Engineer: The target is the chemotaxis protein CheX from Rhodobacterales, possibly a single domain of it: MNNHFDLPERLNHQGARHLYAALLGMPPGDTTLNAGGVTFVGGLALQVLLSAAAQWRSRGFRFDCLTMSPAFTDDIARMGVDPKELREIGSHAADYSCH

The starting antibody Fv is: VH: EVQLQESGPSLVKPSQTLSLTCSVTGDSITSESWSWIRKFPGNKLEYMGYISSRGNTYYHPSLKSRISITRDTSKNQHYLQLSSVTTEDTATYYCANRTLDYWGEGTLVTVSA VL: DIVLTQSPATLSVTPGDSVSLSCRASQSIRELLHWYQQKSHESPRLLIKYASELESGIPSRFSGSGSGTDFTLSINSVETEDFGMYFCQQNYDRPYTFGGGTKLEIK

A model of the two together, with the target as the first chain:
Amino acid sequence: MNNHFDLPERLNHQGARHLYAALLGMPPGDTTLNAGGVTFVGGLALQVLLSAAAQWRSRGFRFDCLTMSPAFTDDIARMGVDPKELREIGSHAADYSCH
Amino acid sequence: EVQLQESGPSLVKPSQTLSLTCSVTGDSITSESWSWIRKFPGNKLEYMGYISSRGNTYYHPSLKSRISITRDTSKNQHYLQLSSVTTEDTATYYCANRTLDYWGEGTLVTVSA
Amino acid sequence: DIVLTQSPATLSVTPGDSVSLSCRASQSIRELLHWYQQKSHESPRLLIKYASELESGIPSRFSGSGSGTDFTLSINSVETEDFGMYFCQQNYDRPYTFGGGTKLEIK
Repeated sequence: MNNHFDLPERLNHQGARHLYAALLGMPPGDTTLNAGGVTFVGGLALQVLLSAAAQWRSRGFRFDCLTMSPAFTDDIARMGVDPKELREIGSHAADYSCH
Repeated sequence: EVQLQESGPSLVKPSQTLSLTCSVTGDSITSESWSWIRKFPGNKLEYMGYISSRGNTYYHPSLKSRISITRDTSKNQHYLQLSSVTTEDTATYYCANRTLDYWGEGTLVTVSA
Repeated sequence: DIVLTQSPATLSVTPGDSVSLSCRASQSIRELLHWYQQKSHESPRLLIKYASELESGIPSRFSGSGSGTDFTLSINSVETEDFGMYFCQQNYDRPYTFGGGTKLEIK
């Protein structure tokens, strides 16, 4: 299964709830999120994304947040998150070895 | 830094089971998904399958009846078993993480009578 | 299965030349196309991820472009250490597949 989901324009508290519900409803499988239309990312939504990425990957599924808008990358960077953490490839930098 | 090393016999007879070990250093195998890839003579690459950090497996459909990927977390190793081999299974076998950012050195396995 | 077709099979060039390598997918794979280099007696090395993102530690003379079905790896001013095999790889859908490779060799 290859799931696709367009992230809502605003990943505020309500956007985070929408995202969480969408993720819960997905069948197991590789998943691609489209971040091209995002204009705002709040802290709760970012935590939902990071948790989902870790959960999917631990189950062996690809989890990629693609087509990141400038607003998306800027907002997550302000919260200390490198966009590479929401991309499957490259998430294994030196910091990953801290297991 | 993460390092991967394949080990196992370099010669296997037809109809036997090919068994390889991947030893991982610099990372815990439970923090990642680990895969096997092979390169045939003629430079054709095949993604054989993987084992997830939770122990779930994925296998290439053409190999599903013959392949097993397992792990031993206490030894930080994962394993490939390929049963009923033929000369067409002669290849260089690599272990890697699932997303193919780290690769082992590769080990040539020849299947010959 | 998603088939990746690489062309040309072989490129013979002189150091300093600029080259482009093609990879075409049998269906859209968005930007989920990754480029690997494999030199003689070495393991593959990731060069470009997500069609156009340069992997850390890879020289800036390498670049990638494309999305959907048509992808290009470009090497601006080939250096002697660049000769070897180049493979594209997709992880959009299972089974994950590689292209047949392009050999970059000295003229």

How does it sit?

Analyst: Every structure here, and every gain, loss or tie, is a computed estimate, not a measurement. Numbering is sequential along each chain, and residues not marked heavy or light belong to the target. Heavy CDR-H2 lies against S58, R59 and G60, while CDR-H3 meets E88 through G90 and H92. The light chain covers L66 and I89, with polar contacts that include D30, R62, D64 and R87.

Engineer: Taking that as the reference, what does light H34T do?

Analyst: It is computed to be neutral, so the reference stands. The CDR-L1 histidine rests against I89, which the shorter threonine only grazes. Light R30 picks up contact with L66, possibly compensating.

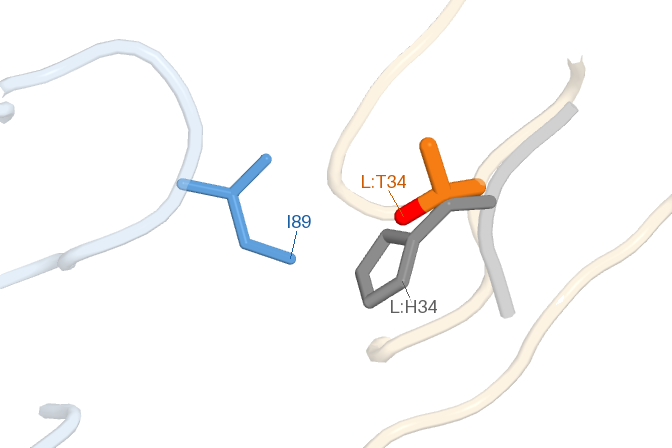
Light H34T beside I89, with the old side chain gray, the new one orange and target residues blue. In every panel, a dashed line is a polar contact in that particular model; the text goes by what most predictions agree on, which may be fewer bonds.

Engineer: What about heavy R54D/N56S with light D93E?

Analyst: That variant is computed to be strongly unfavorable, with no reliable pose. In the reference, heavy R54 hydrogen-bonds to S58 and lies against R59, while heavy N56 and light D93 only brush R59 and N2. No single substitution can be blamed.

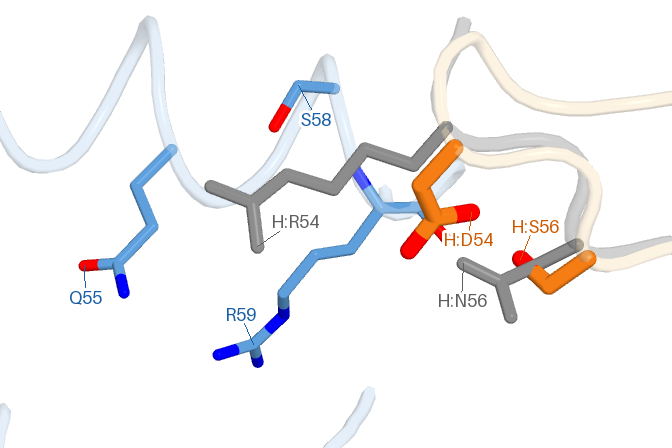
Heavy R54D/N56S overlaid on the reference pose, near Q55, S58 and R59.

Engineer: And heavy N97K?

Analyst: The computed effect is sharply unfavorable, and the binder cannot be placed with confidence. This CDR-H3 asparagine has no steady target contact to lose, so the contacts do not explain it.

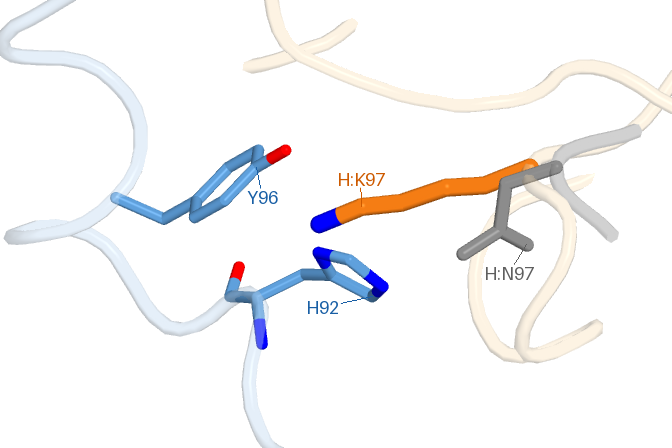
Heavy N97K overlaid on the reference pose, near H92 and Y96.

Engineer: How about heavy R54Q/N97K with light Y50F?

Analyst: This is computed to be favorable and becomes the reference. Heavy Q54 keeps the arginine's contacts while removing a positive charge beside R59, which may help. Light F50, in CDR-L2, still lies against D64, L66, R87 and I89 but gives up the tyrosine's hydrogen bonds. Heavy K97 just reaches H92, and its earlier result evidently depends on context. The credit cannot be divided.

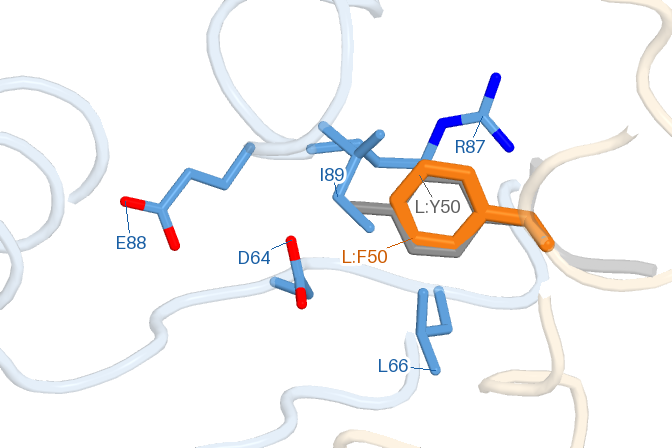
Light Y50F among D64, L66, R87, E88 and I89.

Engineer: What happens with heavy R98V/T99I?

Analyst: The pair is computed to be highly unfavorable. In the reference, heavy R98 forms a salt bridge with E88 and touches G60, and heavy T99 sits against E88 and I89. The variant docks differently, with valine on M26 and P27 and isoleucine skimming L24 through M26. Losing the charge pair may unseat CDR-H3.

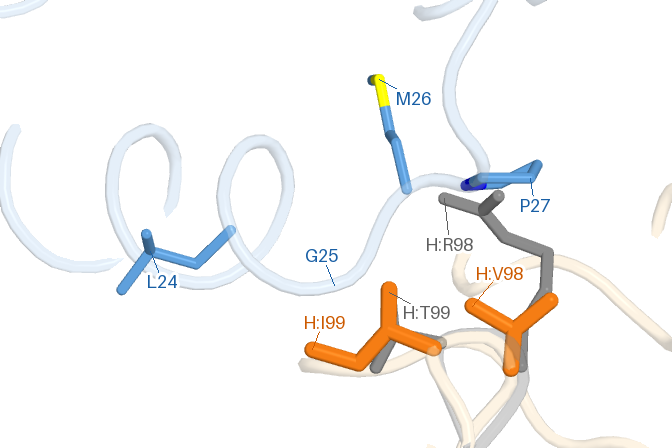
Heavy R98V/T99I near L24, G25, M26 and P27, with the old binder overlaid on the new pose.

Engineer: And heavy R98Q?

Analyst: It is computed to be very unfavorable, leaving no dependable pose. Glutamine is polar but shorter and uncharged, so it cannot reproduce the salt bridge. This isolated change suggests that the arginine's pairing with E88 anchors the loop.

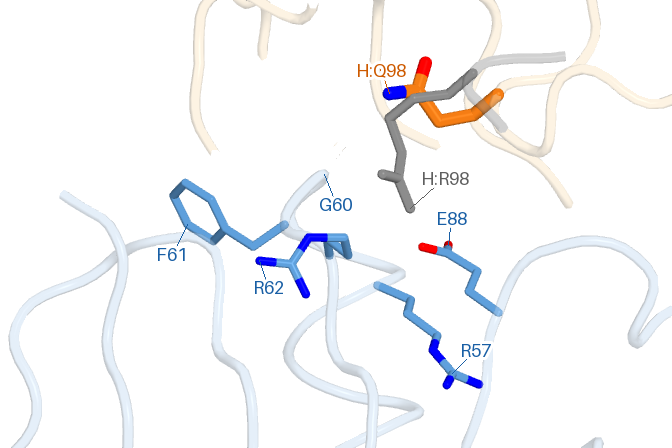
Heavy R98Q overlaid on the reference pose, near R57, G60, F61, R62 and E88.

Engineer: What of heavy Q54D/T99S with light F50Y?

Analyst: Together they are computed to be markedly unfavorable, and no clear pose emerges. Aspartate shortens the side chain at S58, serine removes a methyl group near E88 and I89, and tyrosine restores a hydroxyl near D64. Their effects cannot be separated here.

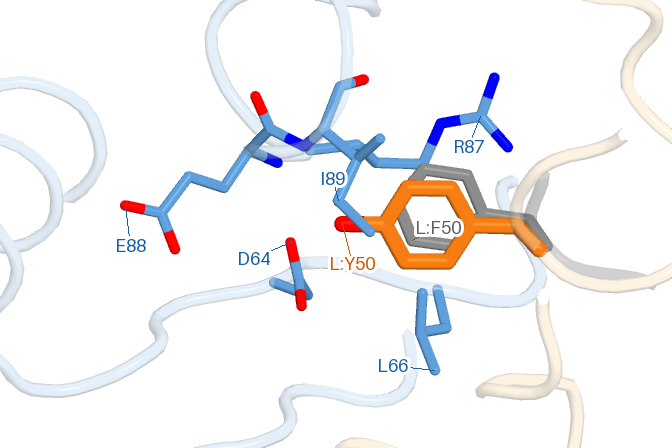
Light F50Y overlaid on the reference pose, among D64, L66, R87, E88 and I89.

Engineer: How does heavy S33K with light R94Q fare?

Analyst: The computed outcome is strongly unfavorable, without a trustworthy pose. Light R94, in CDR-L3, pairs with D30, hydrogen-bonds to the G60 backbone and lies on F61. Glutamine removes its charge, while lysine puts a long, positive side chain where heavy S33 skirts R57 and G60. Either could be responsible.

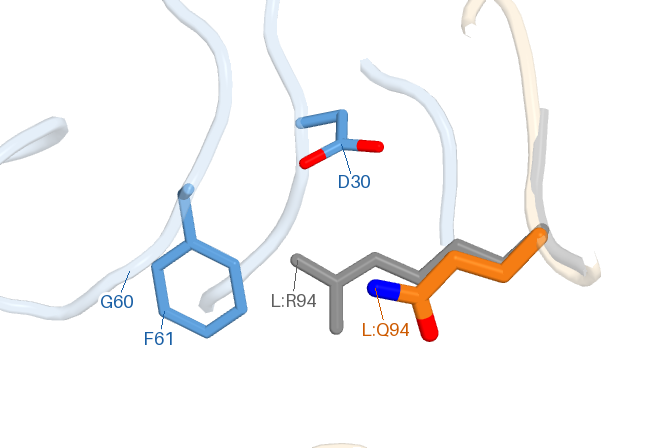
Light R94Q overlaid on the reference pose, near D30, G60 and F61.

Engineer: What does light R30K do?

Analyst: It is computed to be favorable and is carried into the reference. The CDR-L1 arginine touches N34 and hydrogen-bonds to T67, whereas lysine hydrogen-bonds to H4. With charge unchanged, the gain may come from the smaller tip finding a better-placed partner.

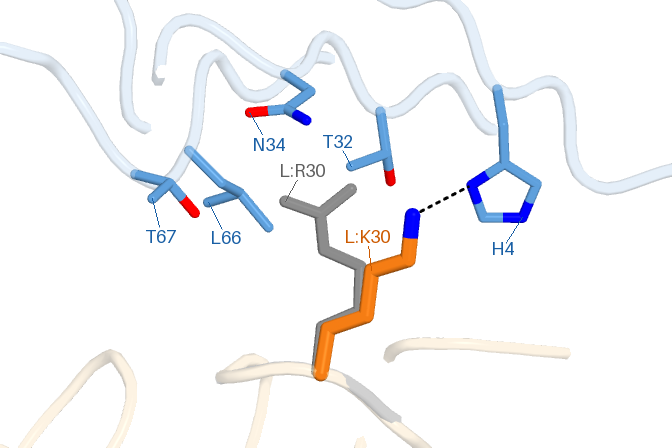
Light R30K near H4, T32, N34, L66 and T67.

Engineer: And heavy R98T with light Y96Q?

Analyst: That combination is computed to be deeply unfavorable, with the placement uncertain. Threonine cannot form the salt bridge to E88, and glutamine replaces a tyrosine that hydrogen-bonds to D30. The result fits the other heavy R98 replacements, though the light substitution may contribute.

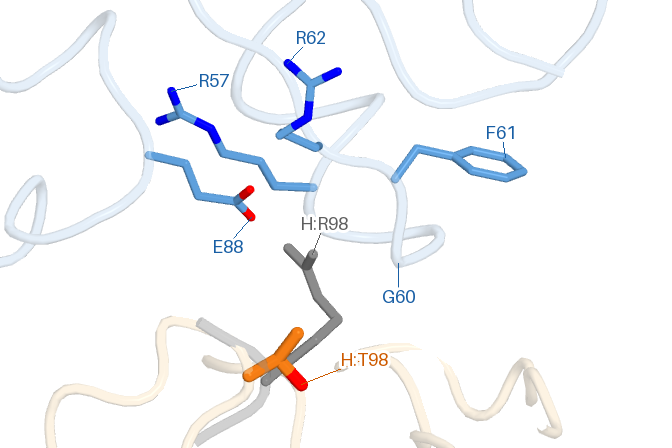
Heavy R98T overlaid on the reference pose, near R57, G60, F61, R62 and E88.

Engineer: What about heavy Y50Q with light F50Y?

Analyst: The pair is computed to be favorable, giving a new reference. Heavy Q50 keeps the tyrosine's contact and backbone hydrogen bond with G60, so a ring seems unnecessary there. Light Y50 retains its packing and regains hydrogen bonds to D64 and the backbone of E88 and I89. Heavy R98 also gains contact with R57, and light N91 with R62. The restored hydroxyl plausibly helps, but neither substitution is tested alone.

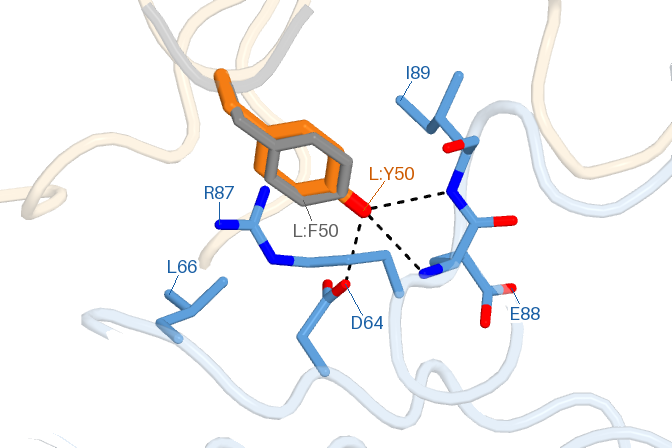
Light F50Y among D64, L66, R87, E88 and I89.

Engineer: How about heavy S33Y?

Analyst: It is computed to be severely unfavorable and yields no credible pose. In the current reference, this CDR-H1 serine hydrogen-bonds to the R57 backbone. Tyrosine probably crowds that close approach, as the earlier lysine may have.

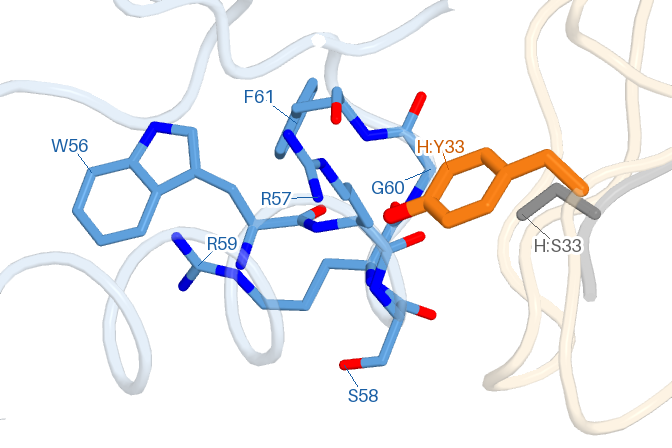
Heavy S33Y overlaid on the reference pose, beside W56 through F61.

Engineer: And heavy Q54D by itself?

Analyst: The computed effect is neutral, and glutamine stays. Aspartate keeps the backbone-to-backbone bond with S58, loses the other hydrogen bond to it and adds contact with R59. Elsewhere, heavy E1 reaches S97 and heavy T99 leaves I89. Aspartate is tolerated here, so it seems unlikely to explain the earlier losses on its own.

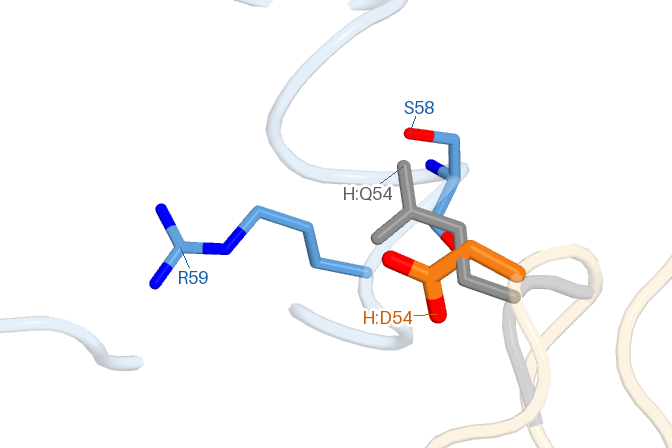
Heavy Q54D beside S58 and R59.

Engineer: What happens with light H34R/D93S/Y96G?

Analyst: This variant is computed to be strongly unfavorable. Light R34 still meets I89, and light S93 remains peripheral near N2, but glycine loses the tyrosine's hydrogen bond to D30. Heavy T99 also loses I89, and light N91 its packing against R62. The missing tyrosine is a plausible cause, though not an isolated one.

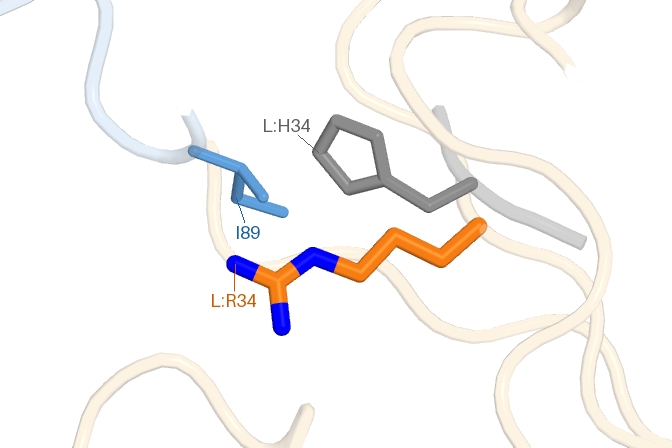
Light H34R beside I89.

Engineer: And heavy S52Q?

Analyst: It is computed to be highly unfavorable. Serine hydrogen-bonds to the S58 backbone and touches R59, while glutamine bonds to the R59 backbone instead and reaches G60. Heavy Q50 and Q54 lose their hydrogen bonds to G60 and S58, suggesting that the longer side chain pushes CDR-H2 out of alignment.

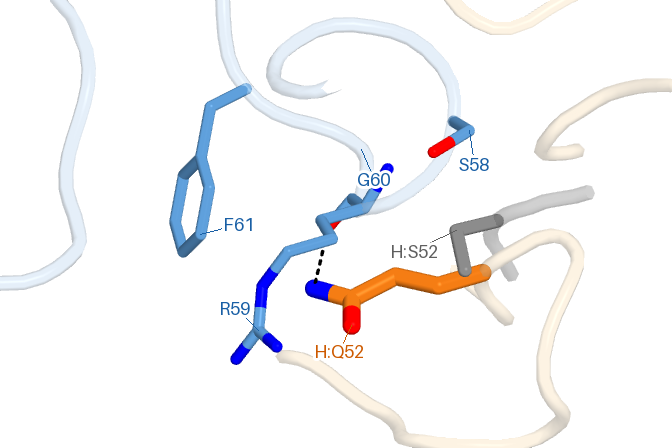
Heavy S52Q beside S58, R59, G60 and F61.

Engineer: What of heavy T99R/D101W with light N91Y?

Analyst: The set is computed to be very unfavorable, and its pose is unresolved. All three add bulk: at heavy T99 against E88 and I89, at heavy D101 on the fringe of I89 and G90, and at light N91, whose backbone bonds to R62. Crowding is possible, but its source is unclear.

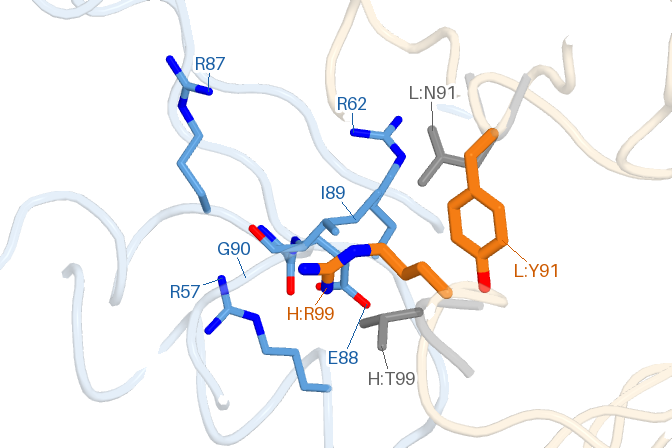
Light N91Y and heavy T99R overlaid on the reference pose, near R57, R62 and R87 through G90.

Engineer: How does heavy S53Q/D101Y fare?

Analyst: It is computed to be unfavorable, though less drastically. Heavy Q53 trades serine's hydrogen bond to the S58 backbone for a backbone-to-backbone bond and packing. Heavy Y101 settles against G90, and heavy K97 gains a salt bridge with D95. However, heavy Q50, R98 and T99 lose packing on G60, R57 and E88, respectively, which may outweigh the additions.

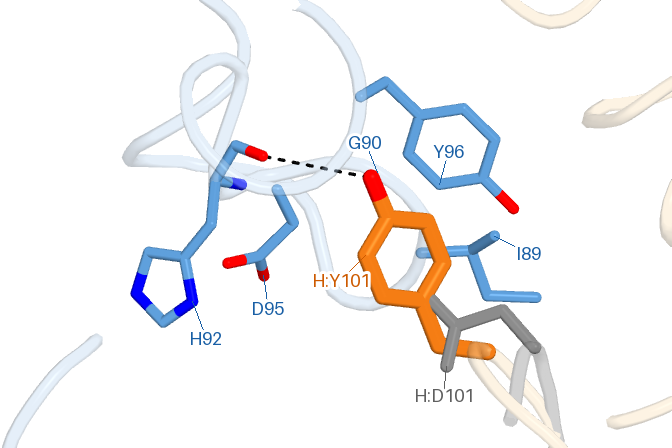
Heavy D101Y near I89, G90, H92, D95 and Y96.

Engineer: Which design comes out best overall?

Analyst: The one carrying heavy Y50Q/R54Q/N97K and light R30K, with light Y50 restored. It is computed to be far more favorable than the start, and its predicted interface is confident.

Its sequence is: VH: EVQLQESGPSLVKPSQTLSLTCSVTGDSITSESWSWIRKFPGNKLEYMGQISSQGNTYYHPSLKSRISITRDTSKNQHYLQLSSVTTEDTATYYCAKRTLDYWGEGTLVTVSA VL: DIVLTQSPATLSVTPGDSVSLSCRASQSIKELLHWYQQKSHESPRLLIKYASELESGIPSRFSGSGSGTDFTLSINSVETEDFGMYFCQQNYDRPYTFGGGTKLEIK

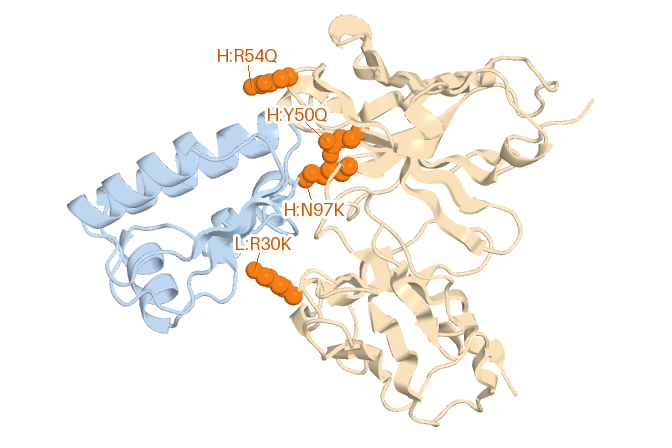
The final complex, with the target pale blue, the binder pale orange and side chains that differ from the start as orange spheres.

Engineer: What does this target want from a binder?

Analyst: The predictions favor arginine at heavy 98 to pair with E88, and small serines at heavy 33 and 52 to hydrogen-bond with the backbone of R57 and S58. Glutamine fits heavy 50, while heavy 54 accepts glutamine or aspartate. On the light chain, they favor lysine at 30, facing H4, and an aromatic ring at 50 over L66 and I89, with tyrosine also reaching D64. Light R94 and Y96 at D30 and heavy T99 at E88 and I89 look worth keeping, although each changes only alongside other substitutions. The predictions argue against removing the charge at heavy 98, enlarging heavy 33 or 52, or adding peripheral contacts at the expense of central ones.